# Editing a minibinder against a Petrotogaceae CYTH domain-containing protein

The binder covered a mixed surface of helix, strand and loop on a CYTH domain-containing protein from Petrotogaceae. Aromatic side chains and a methionine lay there among aspartates and basic residues. All structures and binding effects described here were inferred by computation, and none was measured.

Target sequence, possibly one domain of the protein: MKYENERKYRILDKYIFKKLVSQAFDEWLILQWYDKNGLRTRLEIKKGKKVWTTNLKKEITKGLREEEEGFINEKEIDFDNLKSQRMVMKKRYLLNKDPEIVVDELLNPDSCIRYKKEFSEIMYLLEIEEKGKKVDLTKFLMDFLGDIFWKLEDLTYLDGYNNSDFAGEHECDLNKLIRM

Starting minibinder, 93 residues: MSDAVAQQFRYRDRDGNKYAVTPAEAPNPDSDDPDDLILGQQVFRKEPDGKYTELGVIPMTAAEAEEAARNDVPGEPSPLIPYVERFLERLRR

Modelled complex:
């Protein structure tokens, strides 16, 4: 028996999105970038506080993946390099801590990001992720959401719905966005 | 076009029992490599209190997944229902 560590769903309508985020007890802004090697640089902004991280997932063999994650100081960020990397911008709402349940609202201010999927297909996403407790994520989510679960579309095994897949080239004013 | 094996659905049997079917990875039973996963269909029974009890995972071959995808018609019952029915039959034995 192997528990999945993460599942992803699409929220199909705005009413369901608003109902779900009304239950959130935390929210923050996320900007993230992907280089050609799959290195993710992520900025989280909450109430003016900024946290920068890097993450790299590497497949070692079939079915075995290695992940390296770390904090990075903003002074070490090469902003000119980020301008050339594919970007995602989103607002994240926290619904549950363990397992982690979040709702992400994709953002595209002034249409500055050319996402690699139609915006309507990726605008409202829900993710559940194993943290400390070993739990059947699907069962937990079905119990947690009740009837709302059946109004979601499962994206877990569909191509193109990971952030690294739909991240797009961008012309965003990073100084303006990060000051927010 | 449609990825029926990647989508969740509900199913009610002839006796009125309600089930939830969701895609899930499972270890390939024909492989010695514990990281060799096969995509299957996890089946839950809906209890009277509205909570779900897991019954197991149905493994599917690539050929079965392709056939199900070809037979998937929006608005019609899932092409996976025959696989769920066979699984449930085996559980009653």
């Amino acid at each position: 028996m192997k528990y999945e560590n993460e599942r992803k769903y699409r929220i199909l309508d705005k009413y369901i999105f608003k109902k779900l985020v009304s239950q959130a007890f935390d929210e923050w802004l996320i900007l993230q970038w992907y280089d050609k090697n799959g290195l993710r640089t992520r900025l989280e902004i909450k109430k003016g506080k900024k946290v920068w991280t890097t993450n790299l997932k590497k497949e070692i063999t079939k079915g075995l993946r290695e992940e390296e994650e770390g904090f990075i100081n903003e002074k070490e960020i090469d902003f000119d390099n980020l301008k050339s990397q594919r970007m995602v911008m989103k607002k994240r709402y926290l619904l549950n801590k363990d397992p982690e349940i979040v709702v992400d609202e994709l953002l595209n201010p002034d249409s500055c990001i050319r996402y690699k999927k139609e915006f309507s297909e990726i605008m409202y996403l829900l993710e559940i992720e194993e943290k400390g407790k070993k739990v059947d994520l699907t069962k937990f989510l079905m119990d947690f959401l009740g009837d709302i679960f059946w109004k979601l579309e499962d994206l877990t095994y569909l191509d193109g719905y990971n952030n690294s897949d739909f991240a797009g080239e961008h012309e965003c004013d990073l100084n303006k966005l990060i000051r927010m | 076009m449609s990825d029926a094996v990647a989508q969740q659905f509900r199913y009610r049997d002839r006796d009125g029992n309600k089930y939830a079917v969701t895609p899930a990875e499972a270890p390939n039973p024909d492989s010695d490599d514990p990281d060799d996963l096969i995509l299957g269909q996890q089946v839950f029974r809906k209890e009277p209190d509205g909570k779900y009890t897991e019954l197991g995972v149905i493994p599917m071959t690539a050929a079965e997944a392709e056939e199900a995808a070809r037979n998937d018609v929006p608005g019609e019952p899932s092409p996976l229902i025959p696989y769920v029915e066979r699984f449930l039959e085996r559980l009653r034995r």

The binder's four strands and nearby loops faced target T138, M142, F149 and W150 in the helical region, R7, L152 and D154 in strands, and D136 and Y157 in loops. Each variant was made from the best design so far, the incumbent, and compared with it. All edits were to the binder.

## 1. A24I

A24I, in the second strand, ranked better than the start and became the incumbent. Alanine had only grazed target E4 and Y157, and isoleucine similarly grazed R7 and Y157. A β-branched residue may have steadied the strand between binder P23 and E25, whose backbones hydrogen-bonded to the target, but the contacts alone did not explain the gain.

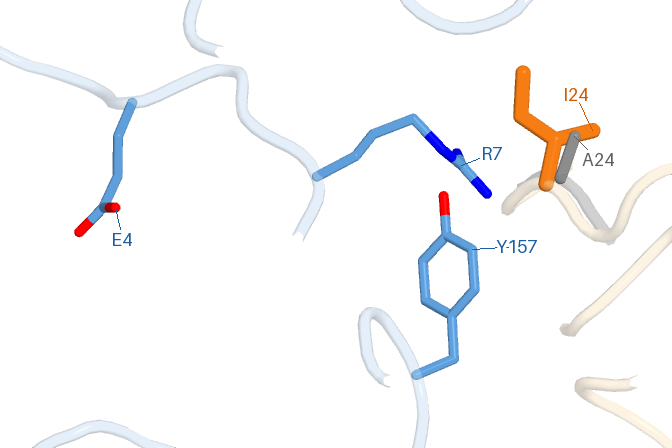
A24I is shown with the old side chain in gray, the new one in orange, and target E4, R7 and Y157 in blue. These views use one predicted model apiece and draw its polar contacts as dashes; the text goes by what most predictions agree on, which may be fewer bonds.

## 2. Q8V

Q8V, in the loop before the first strand, ranked far lower and was discarded. Glutamine had hydrogen-bonded to the backbone of target F149 and L152 while resting against F149 and W150. Valine kept only the W150 contact, and the binder shifted, bringing its P27 against target Y3. Valine's side chain cannot form hydrogen bonds, so the edit probably removed a polar anchor.

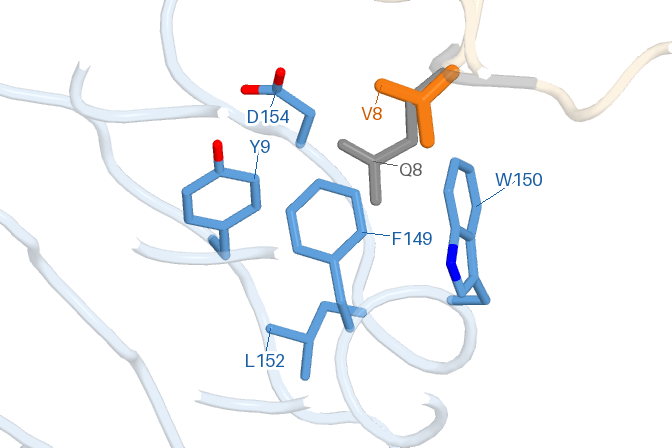
Q8V is shown with target Y9, F149, W150, L152 and D154.

## 3. Y52R

With Y52R in the fourth strand, predicted binding was greatly reduced, and tyrosine stayed. It had lain against target M142 and made backbone hydrogen bonds to K139 and D143. The arginine variant could not be placed reliably on the target. A flexible, charged chain was plausibly a poor substitute for an aromatic ring beside methionine.

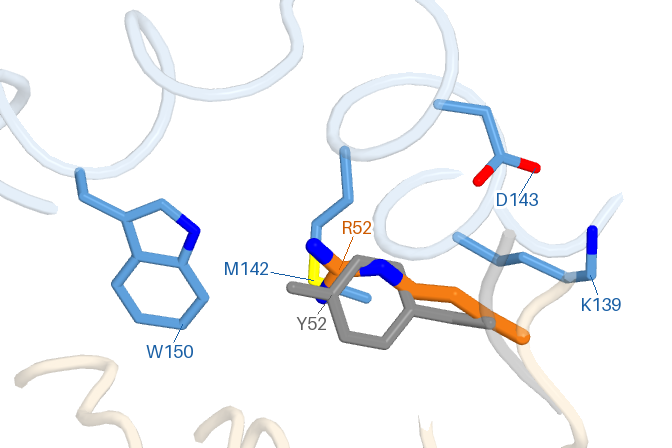
Y52R is laid onto the earlier design's pose, beside target K139, M142, D143 and W150.

## 4. R10H

The first-strand edit R10H ranked worse and was not kept. Arginine had rested against target W150, and histidine preserved that contact while adding a hydrogen bond to the same residue. The contacts therefore did not account for the decline.

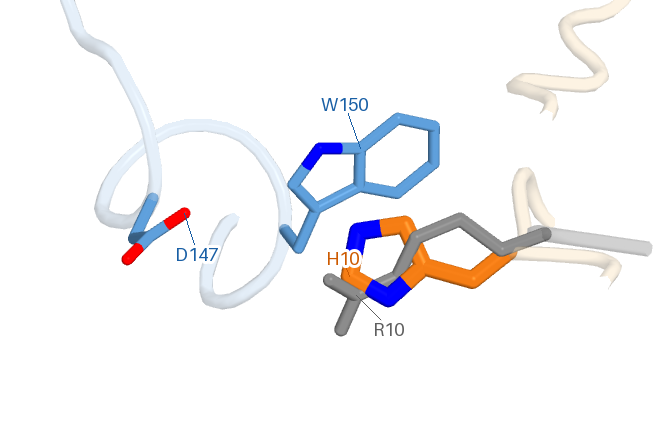
R10H appears beside target D147 and W150.

## 5. F44I

F44I, in the third strand, made the modelled interaction weaker and was dropped. Phenylalanine had spanned target D136, T138, K139 and M142, whereas isoleucine reached only T138 and M142.

The binder also moved. Its T22 gained hydrogen bonds to target R7 and D154, and its K46 formed a salt bridge with target D147. However, binder Q8 lost its contact with target W150 and its bond to the L152 backbone. The broad ring may have helped seat the binder in a way that the new polar contacts could not replace.

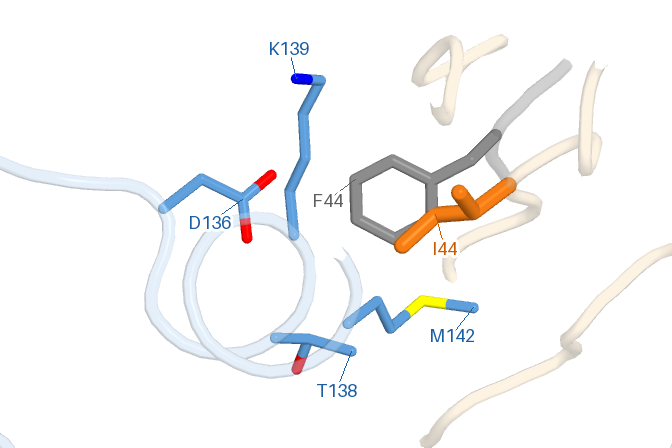
F44I is drawn with target D136, T138, K139 and M142.

## 6. T22H

T22H, in the second strand, was expected to hurt binding, so the incumbent stood. Threonine had sat against target T138 and F149. Histidine kept both contacts, pressed against R7, and hydrogen-bonded to R7, Y9 and D154. The richer contacts did not explain the result, although fitting a larger polar group here and stripping away its water may have cost more than the bonds returned.

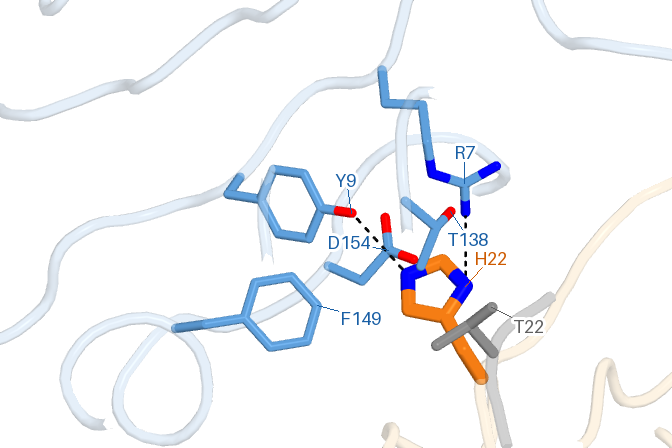
T22H is shown among target R7, Y9, T138, F149 and D154.

## 7. T22Q

At the same position, T22Q ranked far worse and was set aside. Threonine's fit against target T138 and F149 gave way to a complex too uncertain to interpret. Glutamine is longer, more flexible and unbranched at its β-carbon, so the site may have favored a compact residue suited to a strand.

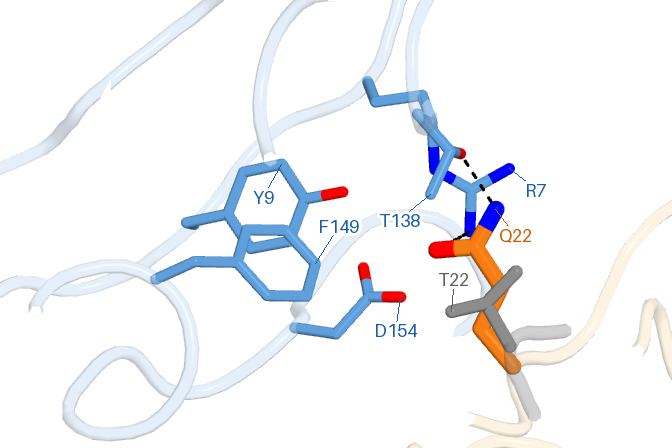
T22Q is shown among target R7, Y9, T138, F149 and D154.

## 8. F9K

Predicted binding was essentially unchanged by F9K in the first strand, and the edit was not carried forward. Both side chains only brushed target W150. Binder Q7 gained packing and a hydrogen bond to the backbone at target D154, without evident benefit. Tolerance of such different chemistry suggested that side chain 9 contributed little to the interface.

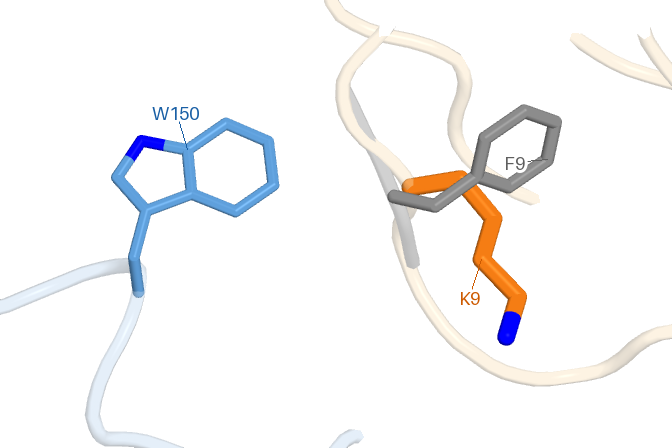
F9K appears with target W150.

## 9. T22Y

T22Y, back in the second strand, ranked far below the incumbent, and threonine remained. No dependable arrangement emerged to compare with threonine's contacts to target T138 and F149. Histidine, glutamine and tyrosine differ chemically but are all larger than threonine, making limited room a plausible common explanation.

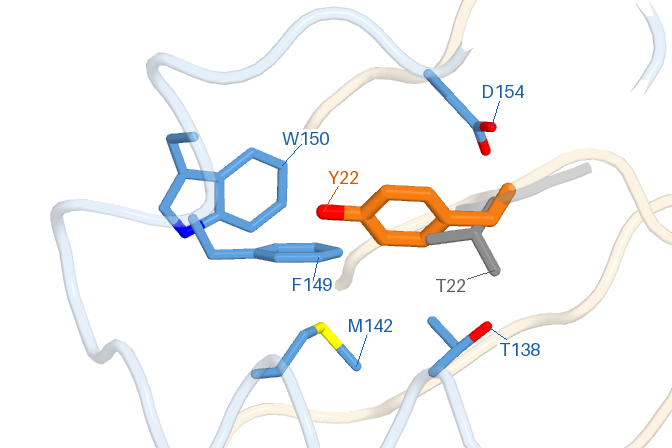
T22Y is drawn with target T138, M142, F149, W150 and D154.

## 10. L39Y

The third-strand variant L39Y ranked about level with the incumbent, which was retained. Leucine had packed against target Y157, while tyrosine only skimmed it. Elsewhere, binder V5 met target L158, and binder R10 formed a salt bridge with target D147. These gains may have offset the looser contact.

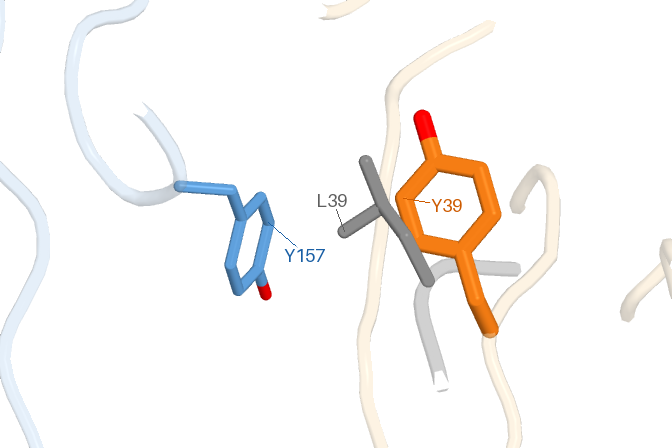
L39Y appears beside target Y157.

## 11. A20G

The modelled interaction became much weaker with A20G in the second strand, and the edit was rejected. Alanine's methyl group had nestled against target M142 and W150. Without it, the binder had no trustworthy placement. Glycine could have both left a hydrophobic gap and loosened the strand, and this variant did not separate those effects.

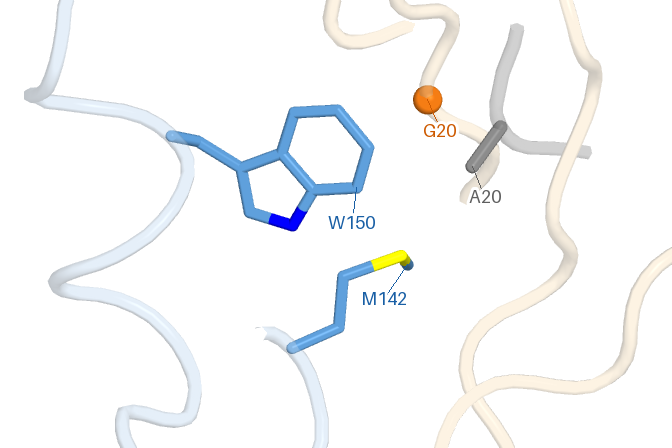
A20G is shown with target M142 and W150.

## 12. R10F

R10F, in the first strand, left the ranking about the same and was not adopted. Like arginine, phenylalanine lay against target W150. The binder shifted, its K46 pairing with target D147 and its Y52 reaching W150, while its Q8 lost contact with that tryptophan. A positive charge at position 10 thus seemed dispensable, though the ring offered no net advantage.

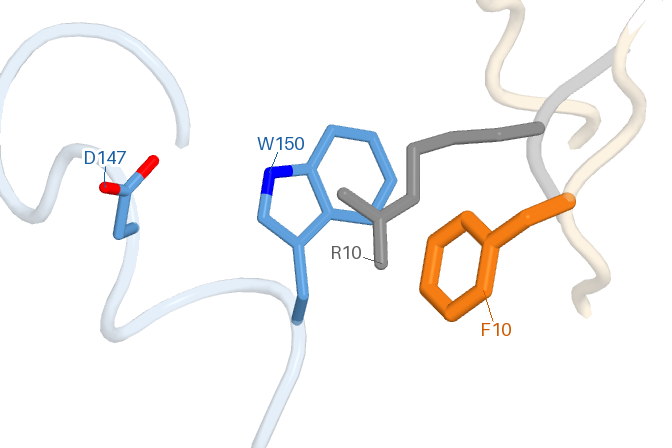
R10F appears beside target D147 and W150.

## 13. A6I

A6I, in the N-terminal loop, was expected neither to help nor to hurt, and alanine stayed. Alanine had touched target L158, but isoleucine found no lasting partner. Binder Q7 gained a hydrogen bond to the backbone of target D154. Either that compensated, or the L158 contact had mattered little.

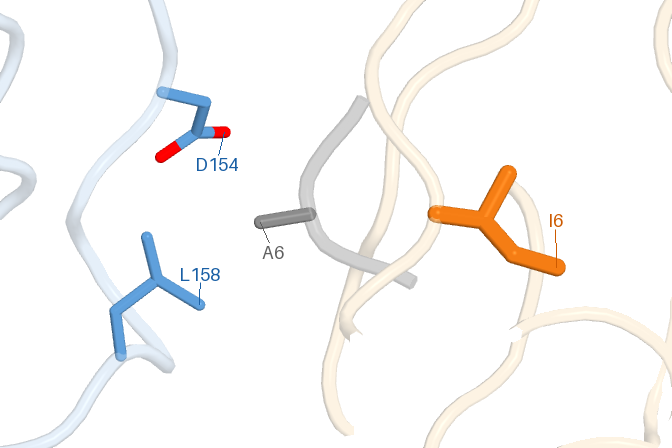
A6I is drawn with target D154 and L158.

## 14. D3N

D3N, in the same loop, improved predicted binding and joined A24I in the new incumbent. Aspartate had made glancing contact with target L158, and asparagine had no persistent contact at all. Removing a negative charge may have suited a target surface bearing several aspartates, or altered the loop's shape, but no direct interaction explained the gain.

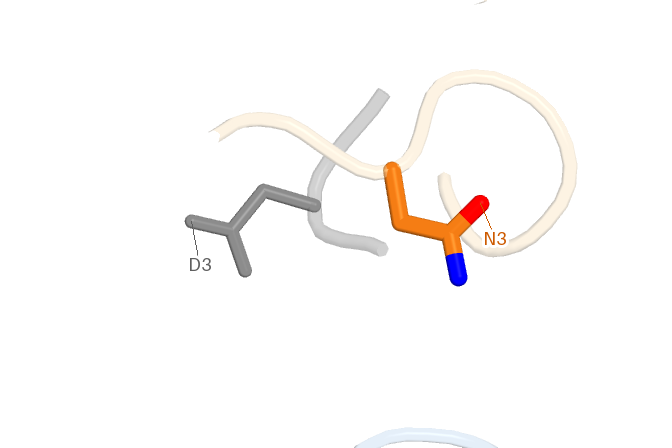
D3N is shown with the old binder laid onto the new pose and no target residue near enough to draw.

## 15. R10W

R10W, in the first strand, ranked lower than the new incumbent and was discarded. Tryptophan maintained arginine's contact with target W150. Binder V5 gained contacts with target Y157 and L158, as did binder T22 with target F149. Meanwhile, binder Q8 lost its packing against target D154, and binder Y52 lost a hydrogen bond to target W150. The bulky ring may have disturbed these neighbors, although size alone could not explain why histidine had also ranked lower while phenylalanine had not.

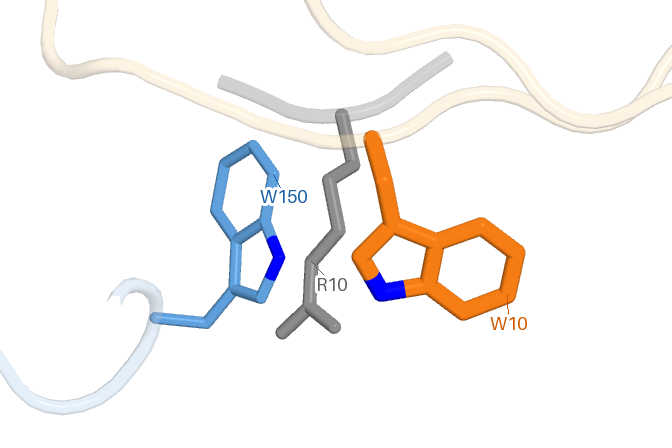
R10W appears with target W150.

## 16. E25F

Predicted binding was reduced by E25F in the second strand, so glutamate was kept. Both residues lay against target Y157 and hydrogen-bonded to it through their own backbone. Binder Q7 gained contact with target E153 and a bond to the D154 backbone, and binder R10 formed a salt bridge with target D147. In exchange, binder Q8 lost its packing against D154, and binder Y52 lost its backbone bonds to target K139 and D143. Those distant losses may have outweighed the gains.

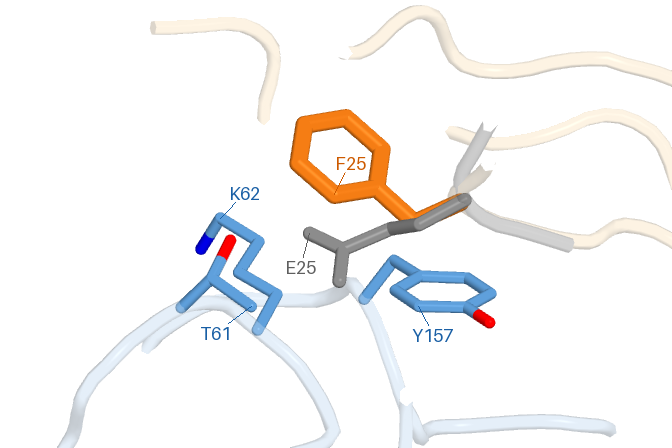
E25F is drawn with target T61, K62 and Y157.

## The final design

The best design overall was D3N/A24I, which ranked far better than the start and had a confidently predicted interface.

Final sequence: MSNAVAQQFRYRDRDGNKYAVTPIEAPNPDSDDPDDLILGQQVFRKEPDGKYTELGVIPMTAAEAEEAARNDVPGEPSPLIPYVERFLERLRR

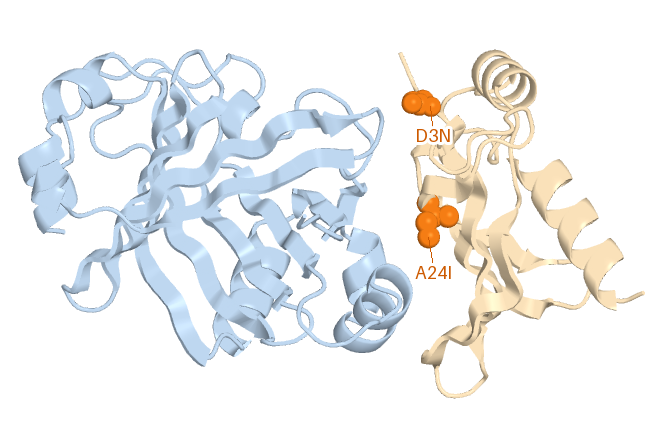
The whole final complex is shown with the target in pale blue, the binder in pale orange, and the side chains changed by D3N/A24I as orange spheres.

## What this target wants from a binder

The predictions favored close hydrophobic packing over target T138, M142, F149 and W150. On the binder, that meant aromatic rings at F44 and Y52, a methyl group at A20 and a compact threonine at position 22. Binder Q8 supplied an amide able to reach the target backbone at L152. At position 10, arginine or phenylalanine suited target W150 better than histidine or tryptophan.

Alongside this patch, the backbones of binder P23 and E25 bonded to target R7 and Y157, respectively, with isoleucine preferred to alanine between them. Asparagine was preferred to aspartate at binder position 3, so both retained edits lay where direct contact was slight. Binder Q42 and K46 made polar contacts with target D136 and D147, respectively, but no edit tested their value.

The predictions argued against enlarging T22, reducing A20 to glycine, removing the Q8 amide, giving up the rings at 44 or 52, or placing phenylalanine at 25. They favored preserving the existing fit, since added hydrogen bonds and salt bridges repeatedly appeared in variants that ranked no higher.